Engineer: This site poses a mixed problem. Greasy and aromatic side chains form a patch that wants to be covered, but acidic groups and a lysine surround it, so a binder needs nonpolar packing in the middle and well-placed charge at the edges. Here are the target, a DGPFAETKE family protein from Shewanella, and the starting minibinder.

Target: MKFLALIYSQPNSEPEYNTPEWDEMLKDYMAITEEFKRDGVFIAGEGLQDVSTATSVKVRVNQAELHDGPFAETKEQLGGFYLLDCKDLDQALQYAAKIPSAKWGTVEVRPVAEY

Starting binder: SSSSSPAEEAEAERGADLLDRYLRSGDQAARDEFLRAARDDPTSFAMRVNAVYRRRLAADSGPSEETLRRWRNIMRFLPFLPALVS

Predicted structure:
């Protein structure tokens, strides 16, 4: 079964890039991606650029509307994702809990629609 | 070892420049070249590129806001490097 793990964090809650905490996070992320691949649960994963690079698009009355920034105003901002192939939700949650950002942010796990 | 060879340092410096081009302008050729350089050992390559950026930050006593935004974007990319190489 496919599960999307969406990685959210508050602005300024992530480790600063000039700190030992950043280096540990970087190593942990790389190690967890390799663990997902070894266990055969990895499908895809990407980091996203900062929300300041986002553009939102709506179409109303056959006309595109563009807005700078993300669509949703939330306390936590989307920073990346994994797409996982797991037996069930319990297994997906076990892997998602290993994602380093779960310690200071939130990982939302959602089954992918199957048709 | 605790120190990179001159060739590894040059590779990491080029990697940092390629990544900067990709994230600044969407240069897909730069992205593809960066991923090719990372292919054999993406974790080691990412850590060496990280070290390049830390040195550049330390050498800049007053980076512009644009420079800081670019560095933040680079730092959001590096953690996922093993996910991007096949």
């Amino acid at each position: 079964m496919k599960f999307l793990a969406l990685i959210y964090s508050q602005p300024n809650s992530e480790p600063e890039y000039n700190t030992p905490e950043w280096d540990e996070m970087l190593k942990d992320y790389m190690a967890i991606t390799e663990e997902f691949k070894r266990d055969g649960v990895f499908i895809a994963g990407e980091g996203l650029q900062d929300v300041s690079t986002a553009t939102s698009v709506k179409v109303r009355v056959n006309q595109a509307e563009l807005h700078d920034g993300p669509f949703a105003e939330t306390k936590e901002q989307l920073g990346g994702f994994y797409l996982l192939d797991c037996k069930d939700l319990d297994q997906a949650l076990q892997y998602a809990a290993k994602i380093p950002s779960a310690k200071w942010g939130t990982v939302e796990v959602r089954p992918v629609a199957e048709y | 070892s605790s120190s990179s060879s001159p060739a590894e340092e040059a590779e990491a410096e080029r990697g940092a420049d390629l990544l900067d081009r990709y994230l600044r302008s969407g240069d897909q050729a730069a992205r593809d070249e960066f991923l090719r350089a990372a292919r054999d050992d993406p974790t080691s390559f990412a850590m060496r590129v990280n070290a390049v950026y830390r040195r550049r930050l330390a050498a800049d006593s007053g980076p512009s806001e644009e420079t800081l935004r670019r560095w933040r974007n680079i730092m959001r990319f590096l953690p996922f490097l093993p996910a991007l190489v096949s």

What does the baseline do there?

Analyst: Two binder helices do most of the work. On helix 3, A46 and M47 lie against the target's M30, while R54 pairs with its D23. On helix 4, M75 covers the target's Y17 and W22, P79 meets L26 and Y29, and F80 sits by G45, E46, G47 and Y82. The structures and the binding outcomes are both computed, not measured: each outcome rests on how a predicted structure's interface scores. Whether any of these designs really binds is unknown.

Engineer: The first design carries R54M/L57N/R72Y/M75V. How does it do?

Analyst: It scores far below the baseline, which stays. R54 had bonded to the target's D23 and N18, while L57 and M75 packed against Y17. The model finds no reliable placement for the variant, so its new contacts can't be read. One plausible factor is N57, shorter and polar where leucine met an aromatic ring.

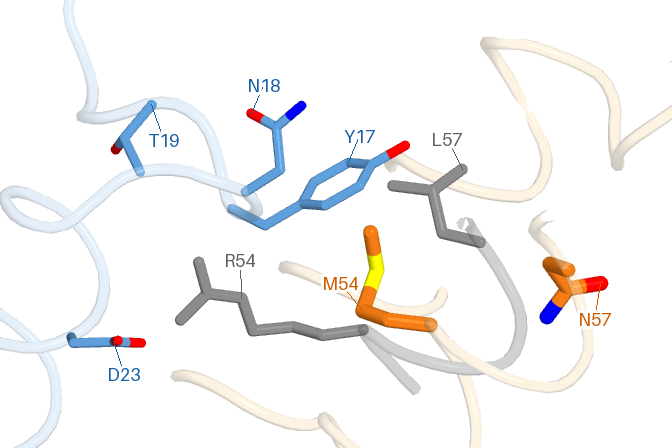
Close-up of R54M and L57N, the variant laid onto the earlier design's pose, with old side chains gray, new ones orange and the target's Y17, N18, T19 and D23 blue. Dashes in these pictures mark polar contacts in a single prediction; the text counts only contacts that most of the models share.

Engineer: Next, T43F/A46I/M75R/P82M, again on the starting binder.

Analyst: Predicted affinity is much lower, and the baseline holds. T43, A46 and P82 all touched the target's M30, and P82's backbone also bonded to K37. Again the modelled complex is too uncertain to show what replaces them. Isoleucine may be too bulky where the small A46 sat, though four changes came together.

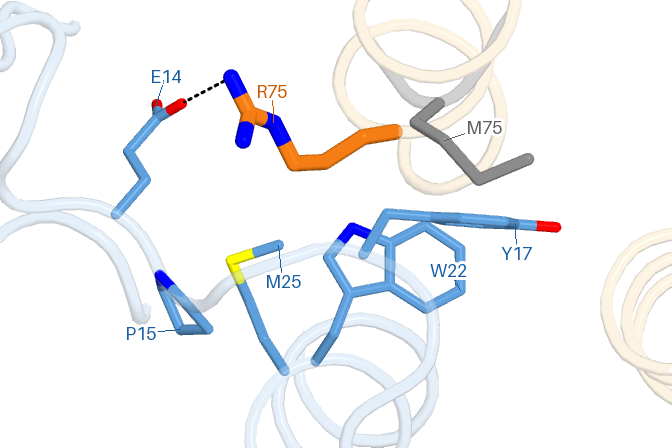
Close-up of M75R, with the target's E14, P15, Y17, W22 and M25.

Engineer: Then L23F/L57F/W71N/P79L. What changes?

Analyst: This one is predicted to improve binding, plainly, so all four changes become the new baseline. L79 keeps the target's L26 and Y29 and adds W22 and M25; F57 keeps Y17 and adds N18. Positions 23 and 71 still only graze the target, and M47 loses M30. The wider nonpolar contact at 79 probably helps, but its share can't be separated from the rest.

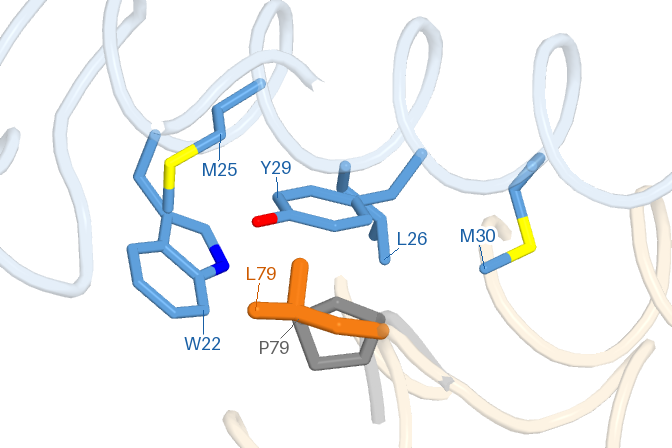
Close-up of P79L, with the target's W22, M25, L26, Y29 and M30.

Engineer: On that baseline, try F57V/L78A/L81N/A83Y.

Analyst: The modelled interaction gets much weaker, so the changes are dropped. The binder shifts on the target. Y83 leaves F42 and G45 for K37, and V57 loses Y17. N81 does gain a hydrogen bond to K37, and R31 a salt bridge with E46, but N73 lets go of Q49 and D50. Tyrosine's bulk in place of alanine may contribute to the shift.

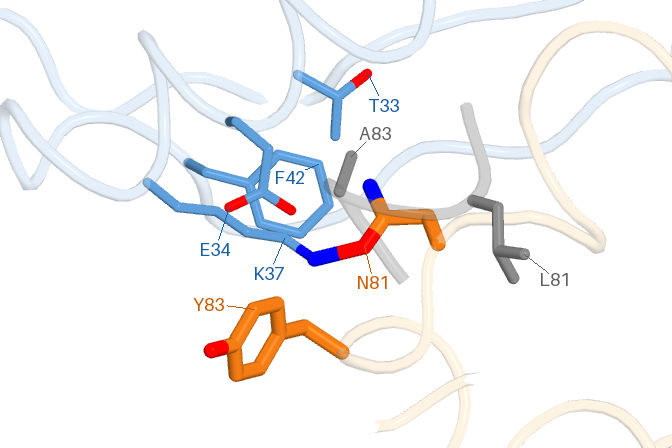
Close-up of A83Y and L81N, the old binder laid onto the new pose, with the target's T33, E34, K37 and F42.

Engineer: Now R54Q/R72H/M75I/L78V. R54 pairs with the target's D23; what does glutamine do?

Analyst: The design scores far below the baseline, which is kept. Q54 still hydrogen-bonds to D23 but carries no charge, so the salt bridge is gone, and its packing moves from N18 to Y17. I75 still packs on Y17 and W22, and V78 stays at the edge of L26 and M30. These contacts don't account for so large a fall.

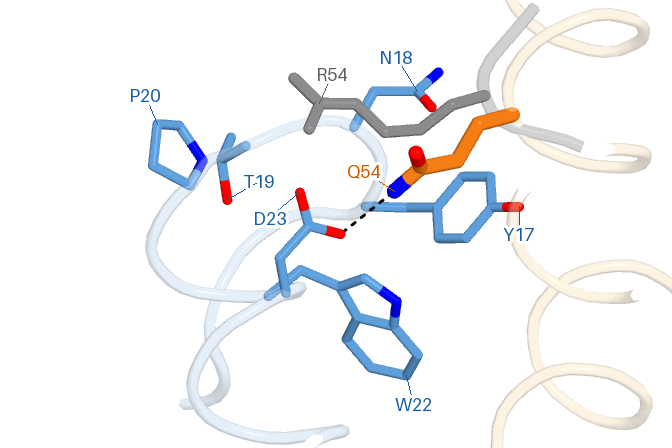
Close-up of R54Q, with the target's Y17, N18, T19, P20, W22 and D23.

Engineer: What about A46Q/R69Q/F80L?

Analyst: Binding is predicted to be badly impaired; the baseline is unchanged. F80 had packed against the target's I7, Y29, E46, G47 and Y82, while A46 and R69 made only light contact. No dependable pose emerges for the variant. Leucine is nonpolar too, but it lacks the aromatic ring, which may matter there.

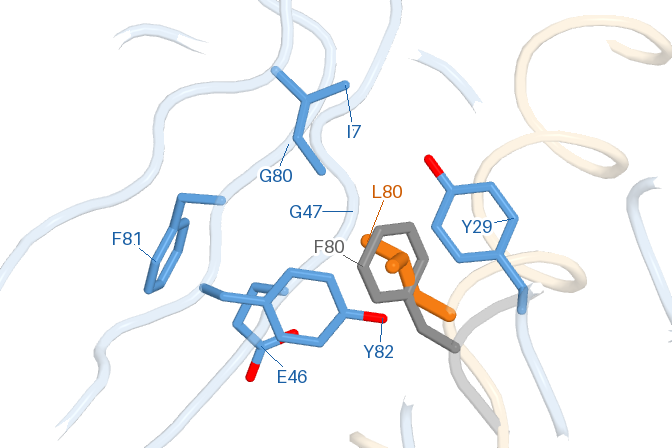
Close-up of F80L, with the target's I7, Y29, E46, G47, G80, F81 and Y82.

Engineer: R54E/P82M/A83V comes next, with a glutamate facing the target's D23.

Analyst: It scores level with the baseline, so nothing is carried forward. E54 sits near D23 with the same charge, yet still packs on N18. M82 adds E34 and keeps its backbone bond to K37; V83 keeps F42 but loses G45. Elsewhere L81 gains M30 while N73 loses its bond to D50's backbone. Gains and losses may simply offset each other.

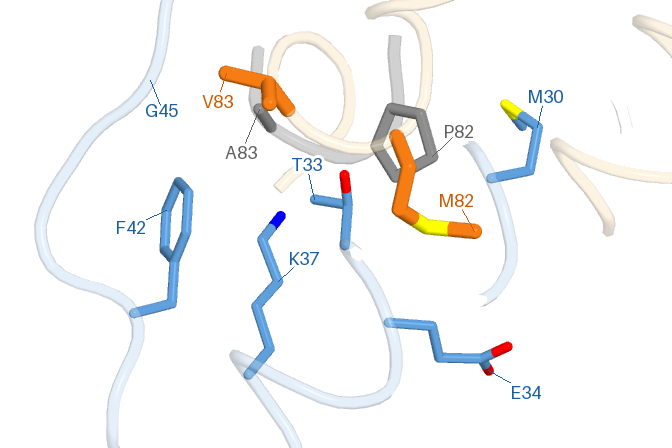
Close-up of P82M and A83V, with the target's M30, T33, E34, K37, F42 and G45.

Engineer: And A46I/Y53V/M75Q?

Analyst: Predicted affinity falls a long way, and the baseline remains. I46 packs more fully on the target's L26 and M30, and Q75 still covers Y17 and W22. The visible loss is at 53, where the binder's backbone no longer bonds to Y17. That may contribute, though the contacts alone don't prove it.

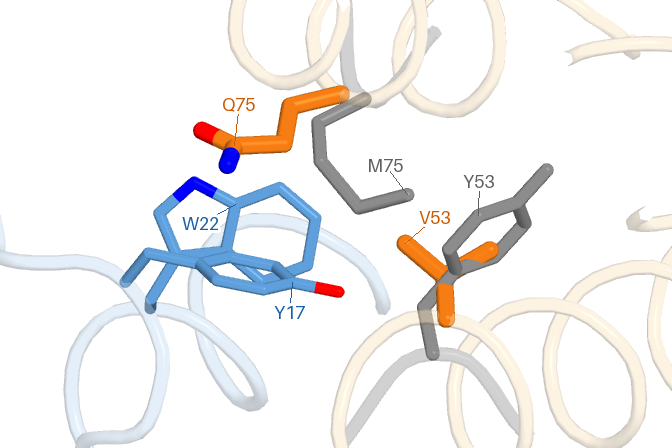
Close-up of M75Q and Y53V, with the target's Y17 and W22.

Engineer: Next is M47L/F57V/R76S/F80L.

Analyst: The modelled interaction is far weaker; the baseline stands. M47 had packed on the target's L26 and K27, F57 on Y17 and N18, and F80 on Y29 and Y82 among others. R76 had a salt bridge with E14. The variant's position is unresolved, but serine has no charge with which to replace that bridge, a likely part of the loss.

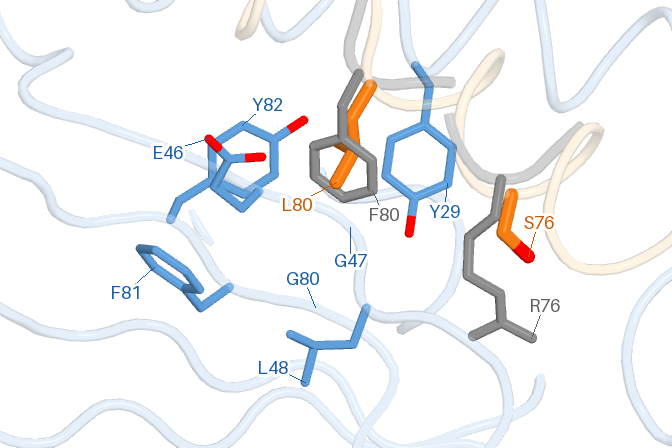
Close-up of F80L and R76S, with the target's Y29, E46, G47, L48, G80, F81 and Y82.

Engineer: Now L78N/P82V/A83Y.

Analyst: This scores well below the baseline, which carries on. P82 had packed on the target's M30 and T33, A83 on F42 and G45, and L78 had brushed L26 and M30. The model can't place the new version with confidence. Tyrosine may be too large at 83, but the other two changes could share the blame.

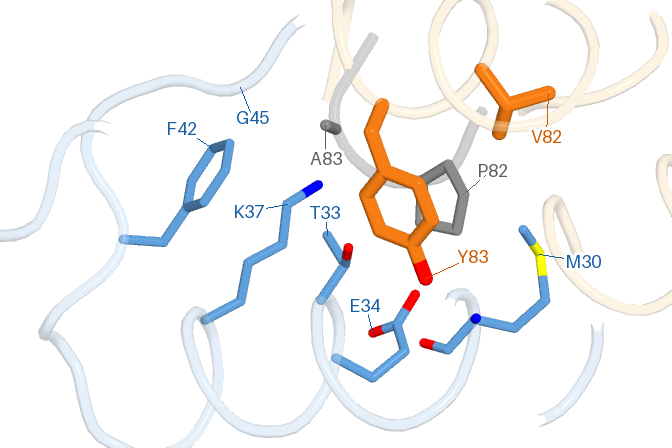
Close-up of A83Y and P82V, the variant laid onto the earlier design's pose, with the target's M30, T33, E34, K37, F42 and G45.

Engineer: F23L/A46Y/L79Q/F80I?

Analyst: Binding is predicted to suffer heavily, so the baseline stays. L79 had packed on the target's W22, M25, L26 and Y29, and F80 on I7, Y29 and Y82 among others. The variant gets no trustworthy pose. Glutamine's polar end probably suits that greasy setting poorly.

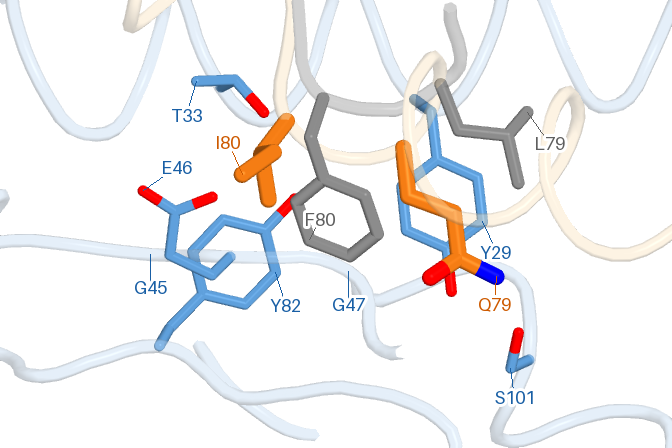
Close-up of F80I and L79Q, with the target's Y29, T33, G45, E46, G47, Y82 and S101.

Engineer: P42H/Y53L/M75I puts a histidine near the target's E34.

Analyst: Predicted affinity is much lower, and the baseline is retained. H42 does gain a hydrogen bond to E34, and I75 keeps Y17 and W22. L53, however, loses the backbone bond to Y17. That loss may outweigh the new bond, but the listed contacts don't fully explain the drop.

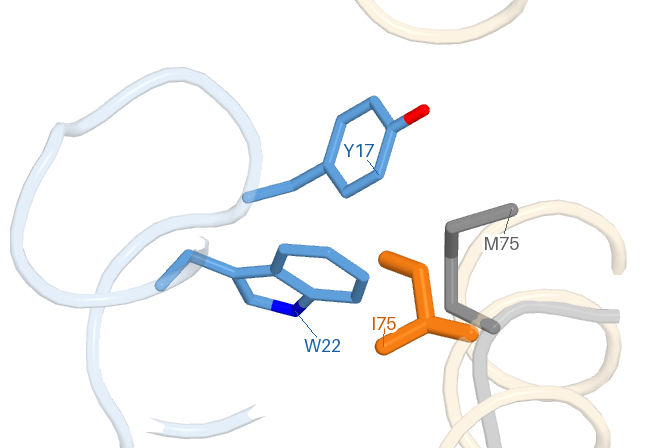
Close-up of M75I, with the target's Y17 and W22.

Engineer: Then R69L/P82L/V85I.

Analyst: It scores above the baseline, a plain gain, and all three changes are carried forward. L69 now packs on the target's D50, where arginine only grazed S52. L82 keeps M30, T33 and the backbone bond to K37, and adds E34. I85 keeps its own backbone bond to K37. Broader contact from the leucines is a reasonable explanation, with credit shared.

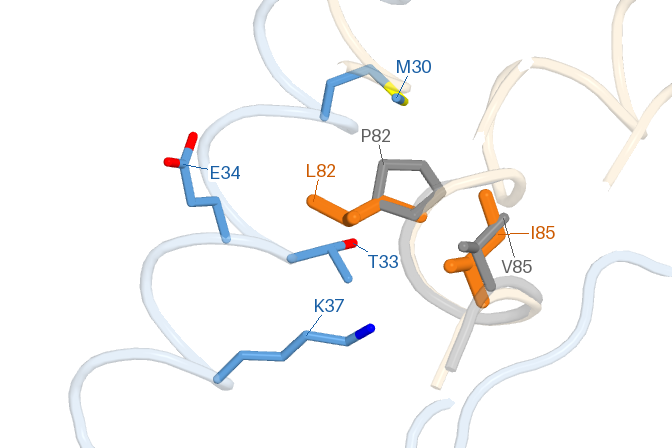
Close-up of P82L and V85I, with the target's M30, T33, E34 and K37.

Engineer: From there, N50D/L69R/L78K/F80I.

Analyst: The modelled interaction weakens severely; the baseline keeps L69 and the rest. N50 had hydrogen-bonded to the target's D23 and packed on L26. No firm pose is available for the variant, but an aspartate at 50 would bring like charge towards D23, which could be one cause among four.

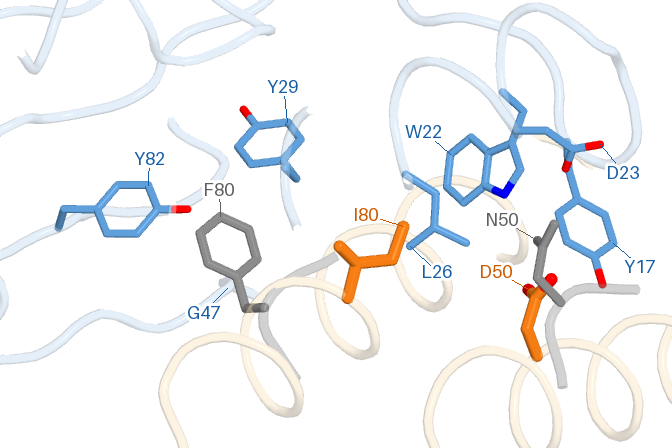
Close-up of F80I and N50D, with the target's Y17, W22, D23, L26, Y29, G47 and Y82.

Engineer: What of S25D/A46I/M75N?

Analyst: It is predicted to impair binding greatly, and the baseline is untouched. Residue 25 has no steady contact with the target either way. I46 packs on L26 and M30 more fully than alanine did, and N75 still packs on Y17 and W22, but R76 loses its salt bridge with E14. Losing that charge pairing may hurt.

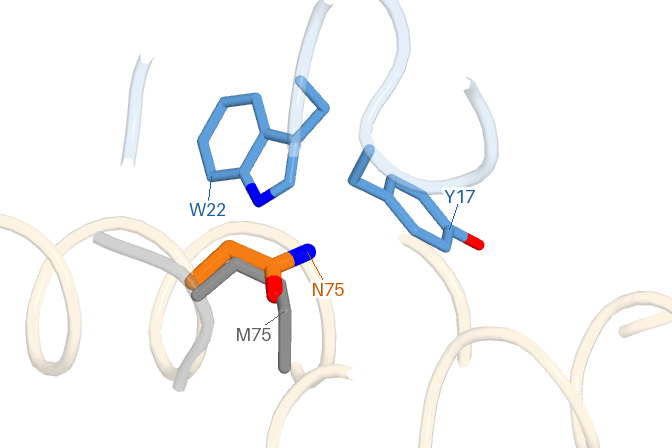
Close-up of M75N, with the target's Y17 and W22.

Engineer: And T43F/A46I/M75N?

Analyst: This also scores far below the baseline. F43 adds the target's K27 to M30, I46 packs on L26 and M30, and M47 regains M30; only L81 loses it. On contacts alone it looks richer, so they don't explain the result. Crowding from two larger side chains is possible.

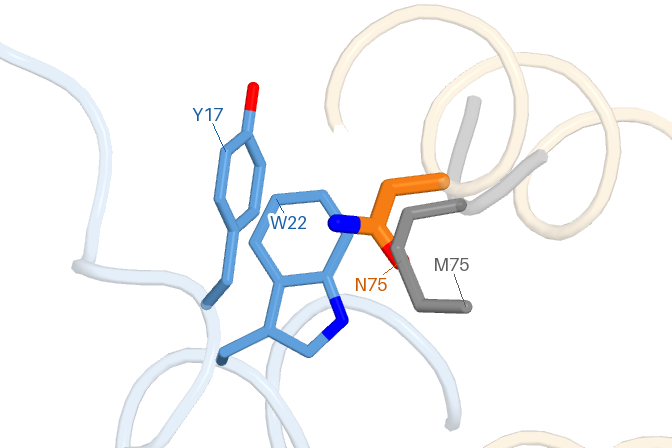
Close-up of M75N in the design that also carries T43F and A46I, with the target's Y17 and W22.

Engineer: Which design ends up best?

Analyst: The baseline with L23F/L57F/W71N/P79L and R69L/P82L/V85I. It scores far above the starting binder, and its modelled interface is confident.

Best binder: SSSSSPAEEAEAERGADLLDRYFRSGDQAARDEFLRAARDDPTSFAMRVNAVYRRRFAADSGPSEETLLRNRNIMRFLLFLLALIS

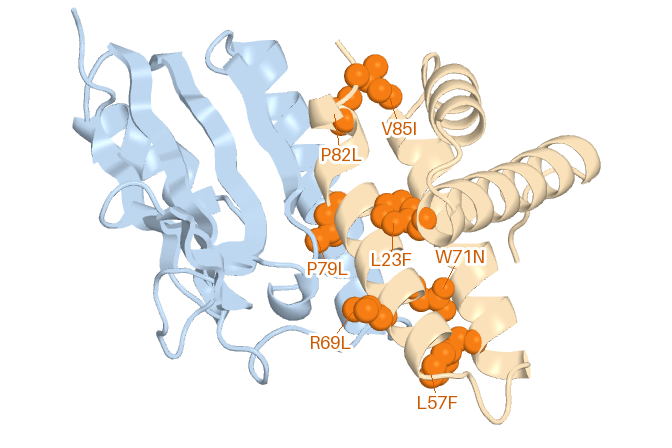
The whole final complex, target pale blue and binder pale orange, with side chains that differ from the start as orange spheres.

Engineer: So what does this target want from a binder?

Analyst: The predictions favor a nonpolar core on helix 4. Leucine at 79 suits the target's W22, M25, L26 and Y29, and leucine at 82 suits M30 and T33. Keep phenylalanine at 80: both leucine and isoleucine appear only in designs that fall far. Keep methionine at 75 too, since every replacement sits in a losing design, even where its contacts survive. Phenylalanine at 57 is favored over valine.

Around that core, polar groups have specific jobs. N50 bonds to the target's D23, N73 to D50's backbone, and R76 pairs with E14 and D50. R54 pairs with D23, but the evidence there is mixed: a glutamate was tolerated alongside two other changes, while designs with glutamine or methionine fell.

Avoid bulk at 46, where isoleucine, glutamine and tyrosine all appear in losing designs, and tyrosine at 83, though valine there was tolerated. Avoid polar side chains at 79, and be wary of replacing Y53. Changes always came in groups, so these are leanings, not isolated effects. An extra contact is no guarantee of a stronger predicted interaction.